Biochemist: The target is a DUF2630 family protein from Amycolatopsis: MGPTSRAITDRLATLLDEEHDLRTRALHHGGGLSDTEQARLRKLEDELDAVMRLLEQRRALSVFDDNDGAAPADEN

The starting binder is an antibody Fv: VH: QVQLQESGPGLVKPSQTLSLTCSFSGFSLDTHRYGVGWIRQPSGKGLEWLAHIWSGDLKSYNPSLKSRLTISKDTSKNQVSLKITSVTAADTAVYFCARIDFFSAAFDSWGQGTLVTVSS VL: DIQMTQSTSSLSASVGDRVTITCRASQSIDNELNWYQQKPGKAVKLLIYWASNLQSGVPSRFSGSGSGTDYTLTISSLQQEDFATYFCQQGYALLLTFGQGTKLEIK

Computed backbone of the complex, before any changes:
Amino acid sequence: MGPTSRAITDRLATLLDEEHDLRTRALHHGGGLSDTEQARLRKLEDELDAVMRLLEQRRALSVFDDNDGAAPADEN
Amino acid sequence: QVQLQESGPGLVKPSQTLSLTCSFSGFSLDTHRYGVGWIRQPSGKGLEWLAHIWSGDLKSYNPSLKSRLTISKDTSKNQVSLKITSVTAADTAVYFCARIDFFSAAFDSWGQGTLVTVSS
Amino acid sequence: DIQMTQSTSSLSASVGDRVTITCRASQSIDNELNWYQQKPGKAVKLLIYWASNLQSGVPSRFSGSGSGTDYTLTISSLQQEDFATYFCQQGYALLLTFGQGTKLEIK
């Protein structure tokens, strides 16, 4: 996956940074994550699973990205 | 520091299943940024991507080999395994595991490789 | 699938030379092109990702450029340790593919 969709890539990077932060806090705090933080981590993991599956599927199908160029609409 | 190491059988007979294990440290598959992939190189030849696996059990296979490949992970052990069924002499190669970055699809850290020879 | 072609399989050069290695994709890959260095008995090393970004820990004499289908790796002043085989790889399609390699040999 490359930089062809900046908004999606920027969102993914933000989500990954938050995942890293929450997991790092869980390792360094003796009580672990709060109930709110645990709920956020579960929601975040579900969202990341979904976004990454979509992006990998897009990569599997992509010959042209219509974001910056006009690919014919009827190409497979 | 990121480190990966392949282990495998060295010698495999034709028609058998080749099993490889990648053990790694310095990162985890409980986060979504990184995955682990397998690449092979027959003697004197180029590199061929085989498969990779991400967190959430998201997997991708080289379509020309997909029917023979199975990739799996054990996140708690920091291990990824690859099986190749029904091997022939064409499967003789050095096998590498490597960490793949989701954004660049680059293999940014590699093991040293392990030679697998298919011979009767 | 996307074929990656390195038209030169072997290149001879001297220490201090500027060296350029080329890679061509069979279709546009939108700068999703990575470069690797391979030496016998050593782990493969990533040099450049996304066509032009230098990987951490890689000397600044390495650089990448290109767009569309045509990409280059440049070594601005060749060092003794740079004699190796260099591979390009596209990350645009799910089927990841590598060029066949360019072996850089001492002249």

Where do they meet?

Structural biologist: Mostly on a helical surface, where the target's hydrophobic L12, L16, L48, M52 and L55 are bordered by acidic E19, E45, D49 and E56 and basic R23, R53 and R59. Target residues have no prefix; binder residues take H: or L: for the heavy or light chain, numbered sequentially along each. All structures and binding outcomes here are computed, not measured.

Biochemist: The first trial is H:H32R. What does the histidine touch?

Structural biologist: From CDR-H1, it hydrogen-bonds to E19 and D49 and lies against E45, L48 and M52. Arginine is predicted to weaken binding. No reliable pose emerges, so contacts cannot explain why. The start remains our baseline, the best design so far.

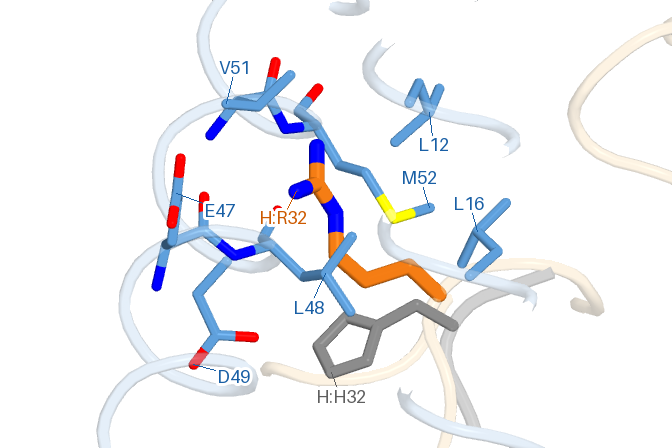
H:H32R laid onto the earlier pose near L48, D49 and M52, with the old side chain gray, the new one orange and target residues blue. Each close-up shows one of several predicted models, with close polar atoms joined by dashes; the description keeps to bonds found in a majority of the models.

Biochemist: What about L:L95P, in CDR-L3?

Structural biologist: That leucine has no lasting contact with the target. Computed binding goes up, and the edit joins the baseline. Proline makes no steady contact either, though H:W54 shifts its packing from M52 to E56, which H:F102 leaves. Proline restricts the backbone, so it may help by shaping the loop.

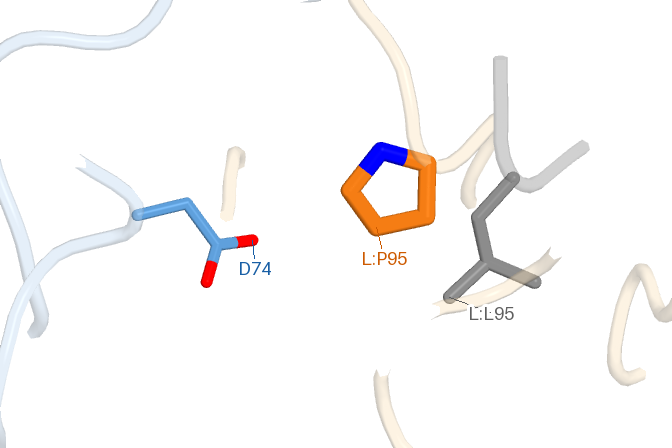
L:L95P with target residue D74.

Biochemist: And next door, L:L94W?

Structural biologist: The leucine rests on R59 and A60, with a backbone-to-backbone hydrogen bond to R59. Predicted binding is weaker with tryptophan. It keeps those contacts and adds packing and hydrogen bonds with E56, so the contacts leave the result unexplained. Leucine stays.

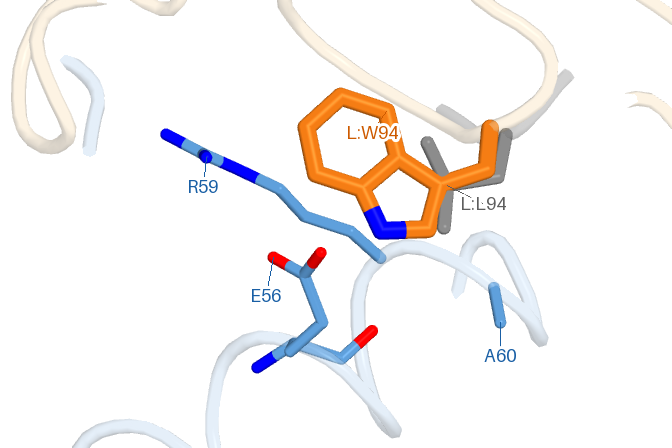
L:L94W beside target residues E56, R59 and A60.

Biochemist: In CDR-H3, how does H:F103W fare?

Structural biologist: Phenylalanine covers T9, L12, A13 and L16. Computed binding goes down sharply. Tryptophan reaches the same residues, but the pose shifts and CDR-H1 loses contacts with E19 and R23. The larger ring probably fits only by displacing the antibody.

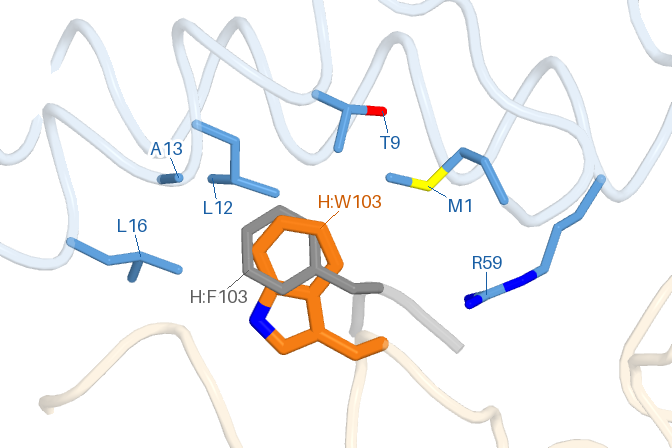
H:F103W with target residues T9, L12, A13 and L16.

Biochemist: What happens with L:E32Y?

Structural biologist: This CDR-L1 glutamate leans on M1 and hydrogen-bonds to the backbone of M1 and G2. Predicted binding is about the same, so the baseline stands. Tyrosine only grazes M1, and H:R33 comes off L16. Bonds to a presumably mobile terminus may be worth little.

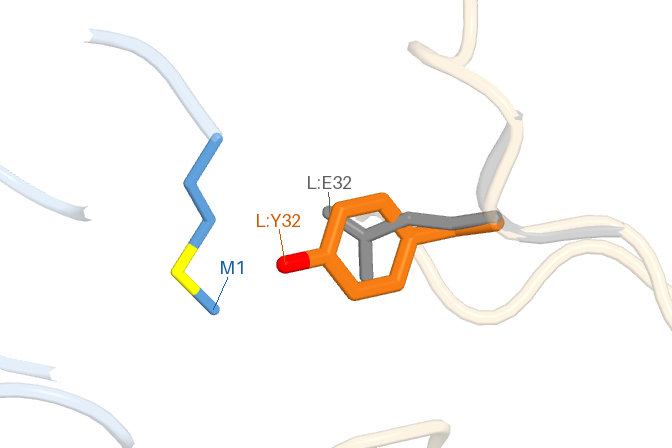
L:E32Y near target residue M1, with the old binder laid onto the new pose.

Biochemist: Back in CDR-H1, what does H:H32N do?

Structural biologist: It replaces the histidine that links E19 to D49 and touches E45, L48 and M52. The calculation disfavors it. In a shifted pose, asparagine bonds to E45 and touches M52, while H:D30 loses R23 and H:T31 loses E19. It may be too short to span the acidic residues as histidine does.

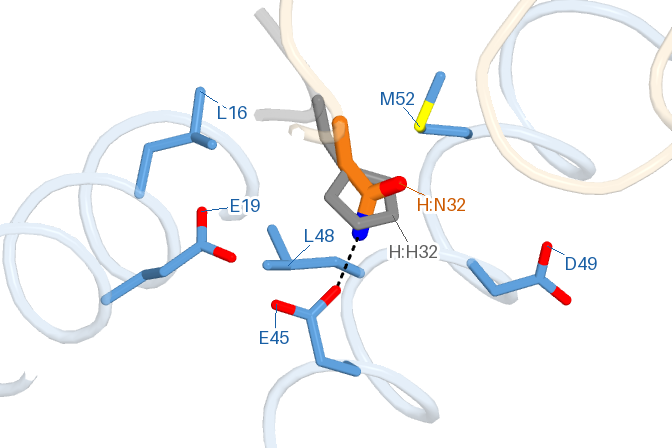
H:H32N among target residues E19, E45, D49 and M52.

Biochemist: And H:F102W, in CDR-H3?

Structural biologist: Phenylalanine sits against L12, M52 and L55, its backbone bonded to R59. Tryptophan is predicted to impair binding. All those contacts survive and others appear elsewhere, so there is no obvious loss to blame. Its bulk or polar ring nitrogen might suit this hydrophobic patch less well.

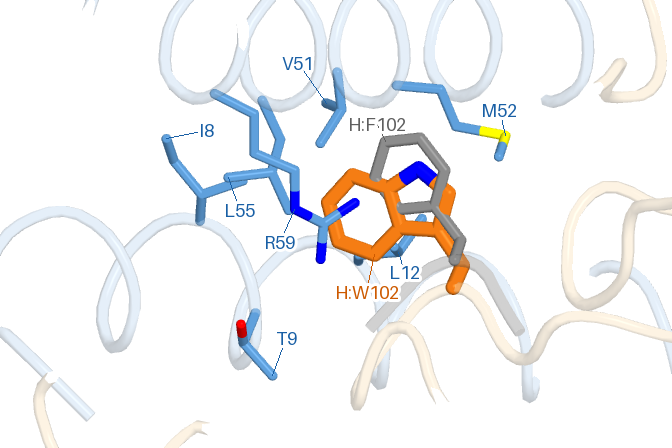
H:F102W with target residues L12, M52, L55 and R59.

Biochemist: How about H:R33Y?

Structural biologist: This CDR-H1 arginine lies against L16. Predicted binding is much weaker. Tyrosine still meets L16, but H:D30 loses its hydrogen bond and packing with R23, and H:T31 leaves E19. I infer that arginine helps position the loop, and it stays in the baseline.

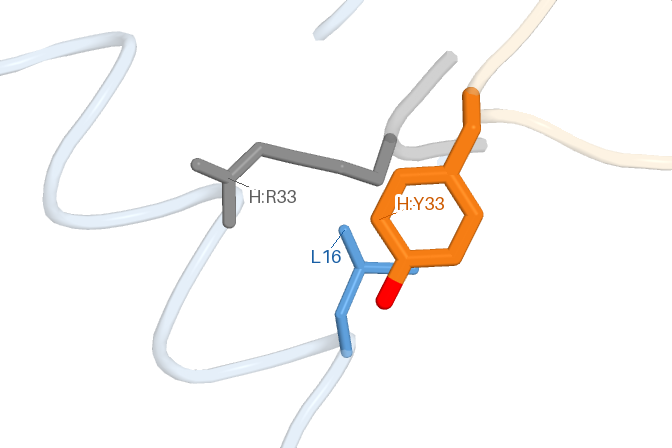
H:R33Y beside target residue L16.

Biochemist: Moving to CDR-H2, what of H:W54Y?

Structural biologist: In the baseline, tryptophan touches E56 and hydrogen-bonds to it. Tyrosine is predicted to strengthen binding, and is carried forward with L:L95P. It settles against M52 instead, while the H:G56 backbone bonds to R53 and L:L94 reaches E56. The smaller ring may let the loop sit more comfortably on the helix.

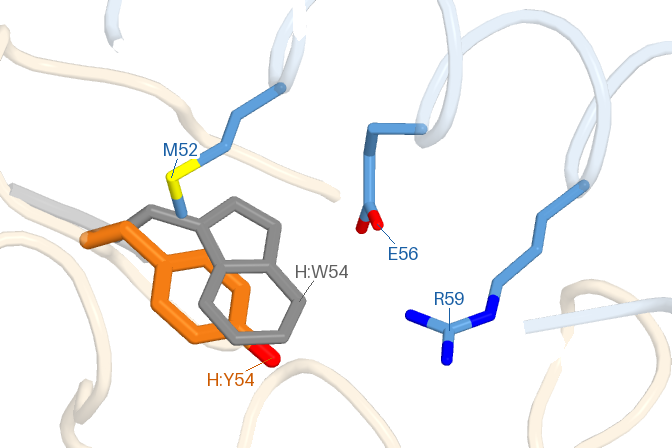
H:W54Y with target residues M52, E56 and R59.

Biochemist: What does the calculation make of H:F103L?

Structural biologist: Phenylalanine still covers T9, L12, A13 and L16, and here its backbone also bonds to R59. Leucine is favored by the calculation and enters the baseline. It keeps L12, A13 and L16 but gives up T9 and the R59 bond, while H:Y61 picks up N76. Taken with the tryptophan result, this suggests that the patch prefers a compact hydrophobic side chain.

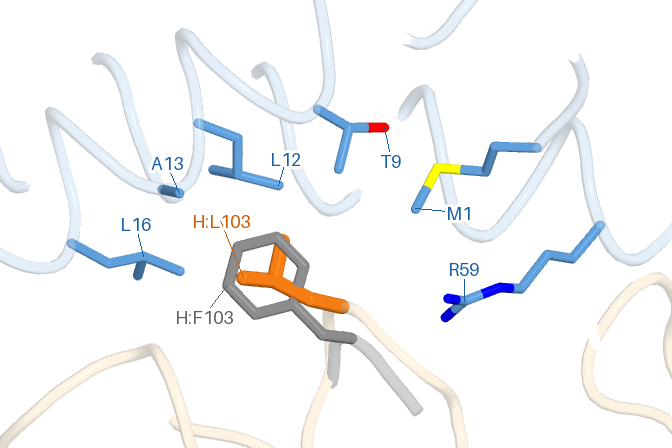
H:F103L with target residues T9, L12, A13, L16 and R59.

Biochemist: How does H:H32N behave on this baseline?

Structural biologist: Histidine again joins E19 and D49 while touching E45, L48 and M52. Computed binding goes down steeply. Asparagine holds on to E19, L48 and M52 this time, but misses D49 and E45, and H:T31 loses E19. Engaging only part of the acidic cluster seems insufficient.

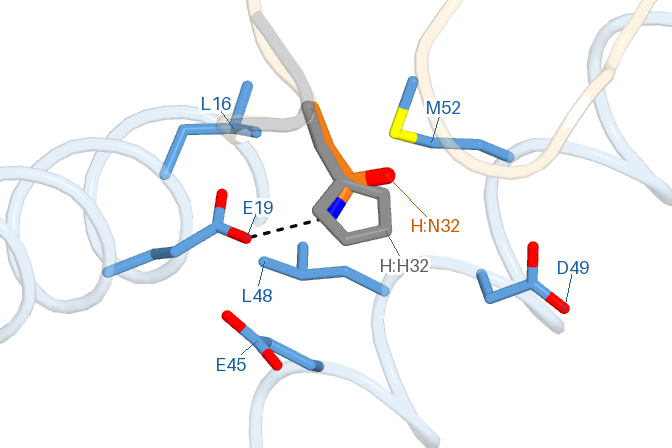
H:H32N with target residues E19, E45, L48, D49 and M52.

Biochemist: And H:K59S, in CDR-H2?

Structural biologist: The lysine just brushes E75, in the target's tail. Computed binding is essentially unchanged, and the edit is not kept. Serine has no persistent partner, and H:Y61 lets go of N76, which suggests that the tail contributes little.

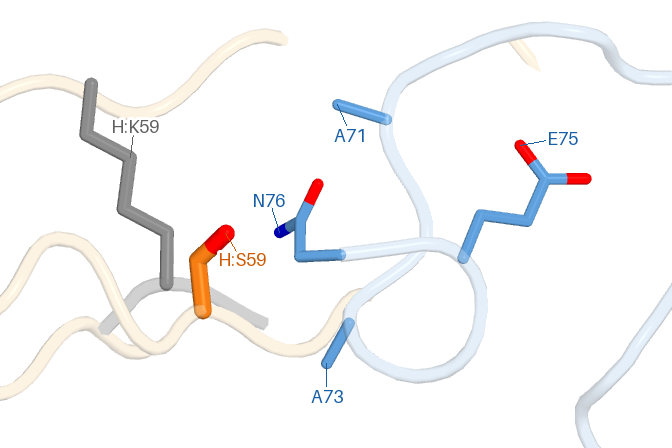
H:K59S near target residues E75 and N76.

Biochemist: What about H:H32T?

Structural biologist: It removes the same ring, with its bonds to E19 and D49 and its packing against E45, L48 and M52. The edit is predicted to impair binding severely. Threonine bonds to E19 and touches L16, L48 and M52, but reaches neither D49 nor E45, and H:T31 again loses E19. As with asparagine, a short reach is a plausible cause.

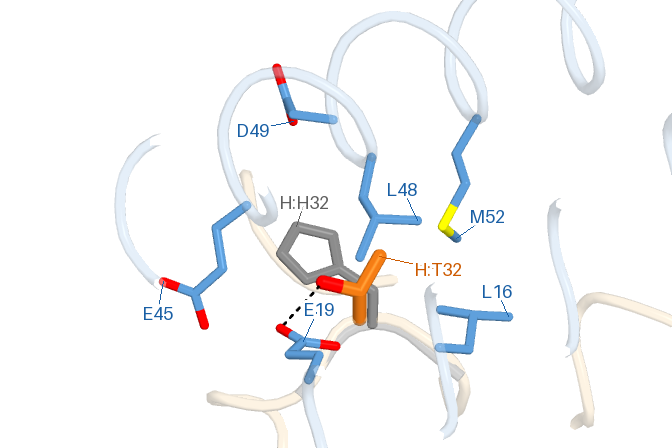
H:H32T among target residues L16, E19, L48, D49 and M52.

Biochemist: And H:H32R on the present baseline?

Structural biologist: Histidine starts from that same seat among E19, E45, L48, D49 and M52. Predicted binding is weaker, so histidine stays. Arginine now has a modelled pose, with salt bridges to E19, E45 and D49 and packing against L48 and M52. However, its positive charge lies close to R23, and H:T31 loses E19. Repulsion and extra length may outweigh the salt bridges.

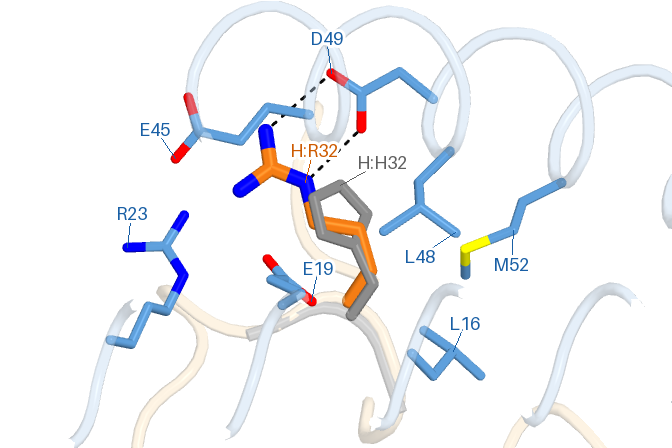
H:H32R with target residues E19, R23, E45 and D49.

Biochemist: Returning to CDR-L3, what does L:L94E do?

Structural biologist: Leucine now contacts E56, R59 and A60, with its backbone bond to R59. Glutamate is strongly disfavored by the calculation. There is no trustworthy pose to inspect, but losing hydrophobic packing and placing a negative charge near E56 could both cost something.

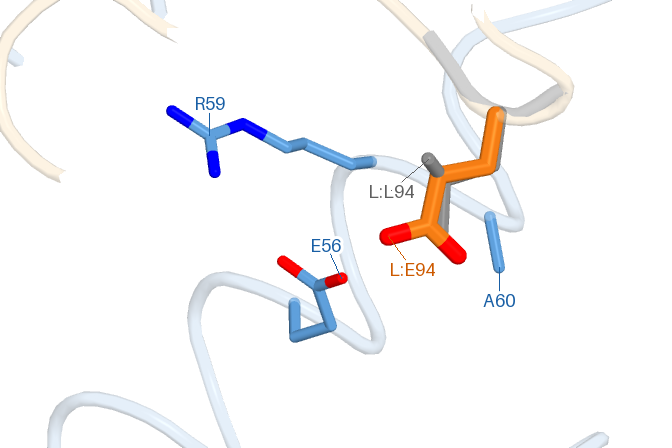
L:L94E laid onto the earlier pose beside target residues E56, R59 and A60.

Biochemist: How does H:T31W fare?

Structural biologist: This CDR-H1 threonine touches E19 and R23. Predicted binding stays about level, and the baseline keeps threonine. Tryptophan lies against the target's H20 and R23, so there seems to be room here to trade one contact for another.

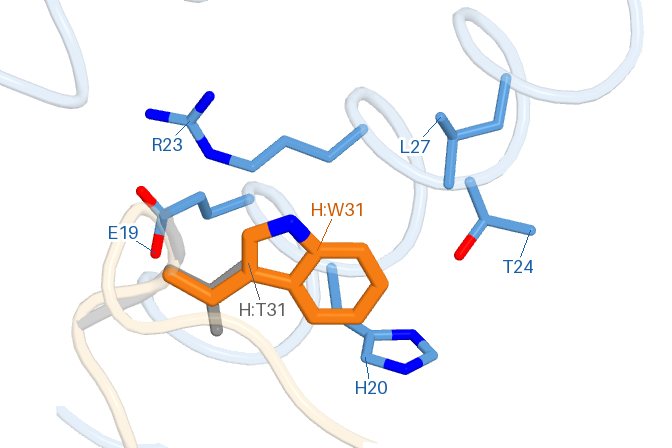
H:T31W with target residues E19, H20 and R23.

Biochemist: And H:Y61L, in CDR-H2?

Structural biologist: Tyrosine rests on the terminal N76. Computed binding hardly moves, so the edit is left out. Leucine finds no stable contact, again suggesting that touching the tail is dispensable.

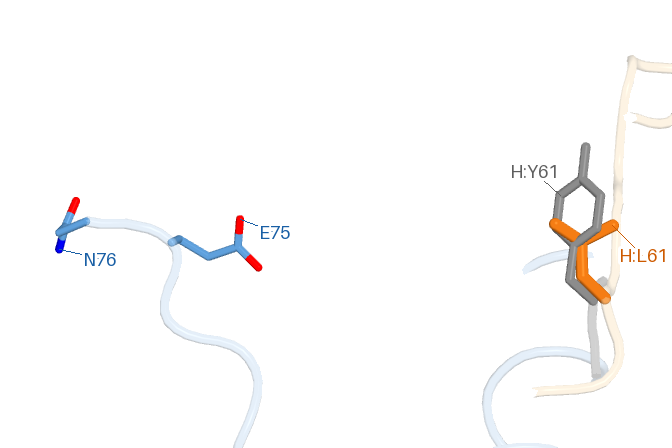
H:Y61L near target residues E75 and N76.

Biochemist: Which design ranks highest overall?

Structural biologist: The one combining L:L95P, H:W54Y and H:F103L. Its predicted binding is far stronger than that of the start, and its interface is modelled with confidence. Its sequence is: VH: QVQLQESGPGLVKPSQTLSLTCSFSGFSLDTHRYGVGWIRQPSGKGLEWLAHIYSGDLKSYNPSLKSRLTISKDTSKNQVSLKITSVTAADTAVYFCARIDFLSAAFDSWGQGTLVTVSS VL: DIQMTQSTSSLSASVGDRVTITCRASQSIDNELNWYQQKPGKAVKLLIYWASNLQSGVPSRFSGSGSGTDYTLTISSLQQEDFATYFCQQGYALPLTFGQGTKLEIK

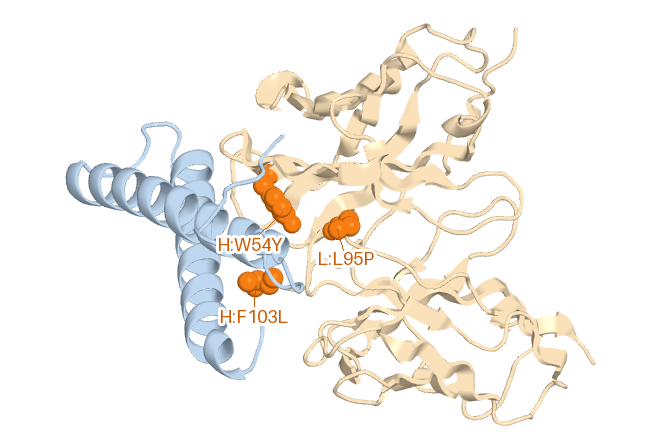
The whole final complex, with the target pale blue, the binder pale orange and the side chains that differ from the start as orange spheres.

Biochemist: So what does this target want from a binder?

Structural biologist: The predictions favor moderately sized hydrophobic side chains on its helices: H:F102 against L12, M52 and L55, H:L103 against L12, A13 and L16, H:Y54 against M52, and L:L94 against E56, R59 and A60. Where the acidic border meets that surface, they favor histidine at H:32, bridging E19 and D49, over asparagine, threonine or arginine. They also prefer H:R33 and L:P95, possibly for their effects on loop shape. In the final model H:H52 and H:S60 hydrogen-bond to E56, and H:L58 lies across M52, R53 and E56, though no trial tests those positions.

The calculations argue against tryptophan at H:102, H:103 or L:94, tyrosine at H:33 and glutamate at L:94. Edits facing the target's termini make little predicted difference. A good fit on the helices appears to matter more than added bulk or extra contacts.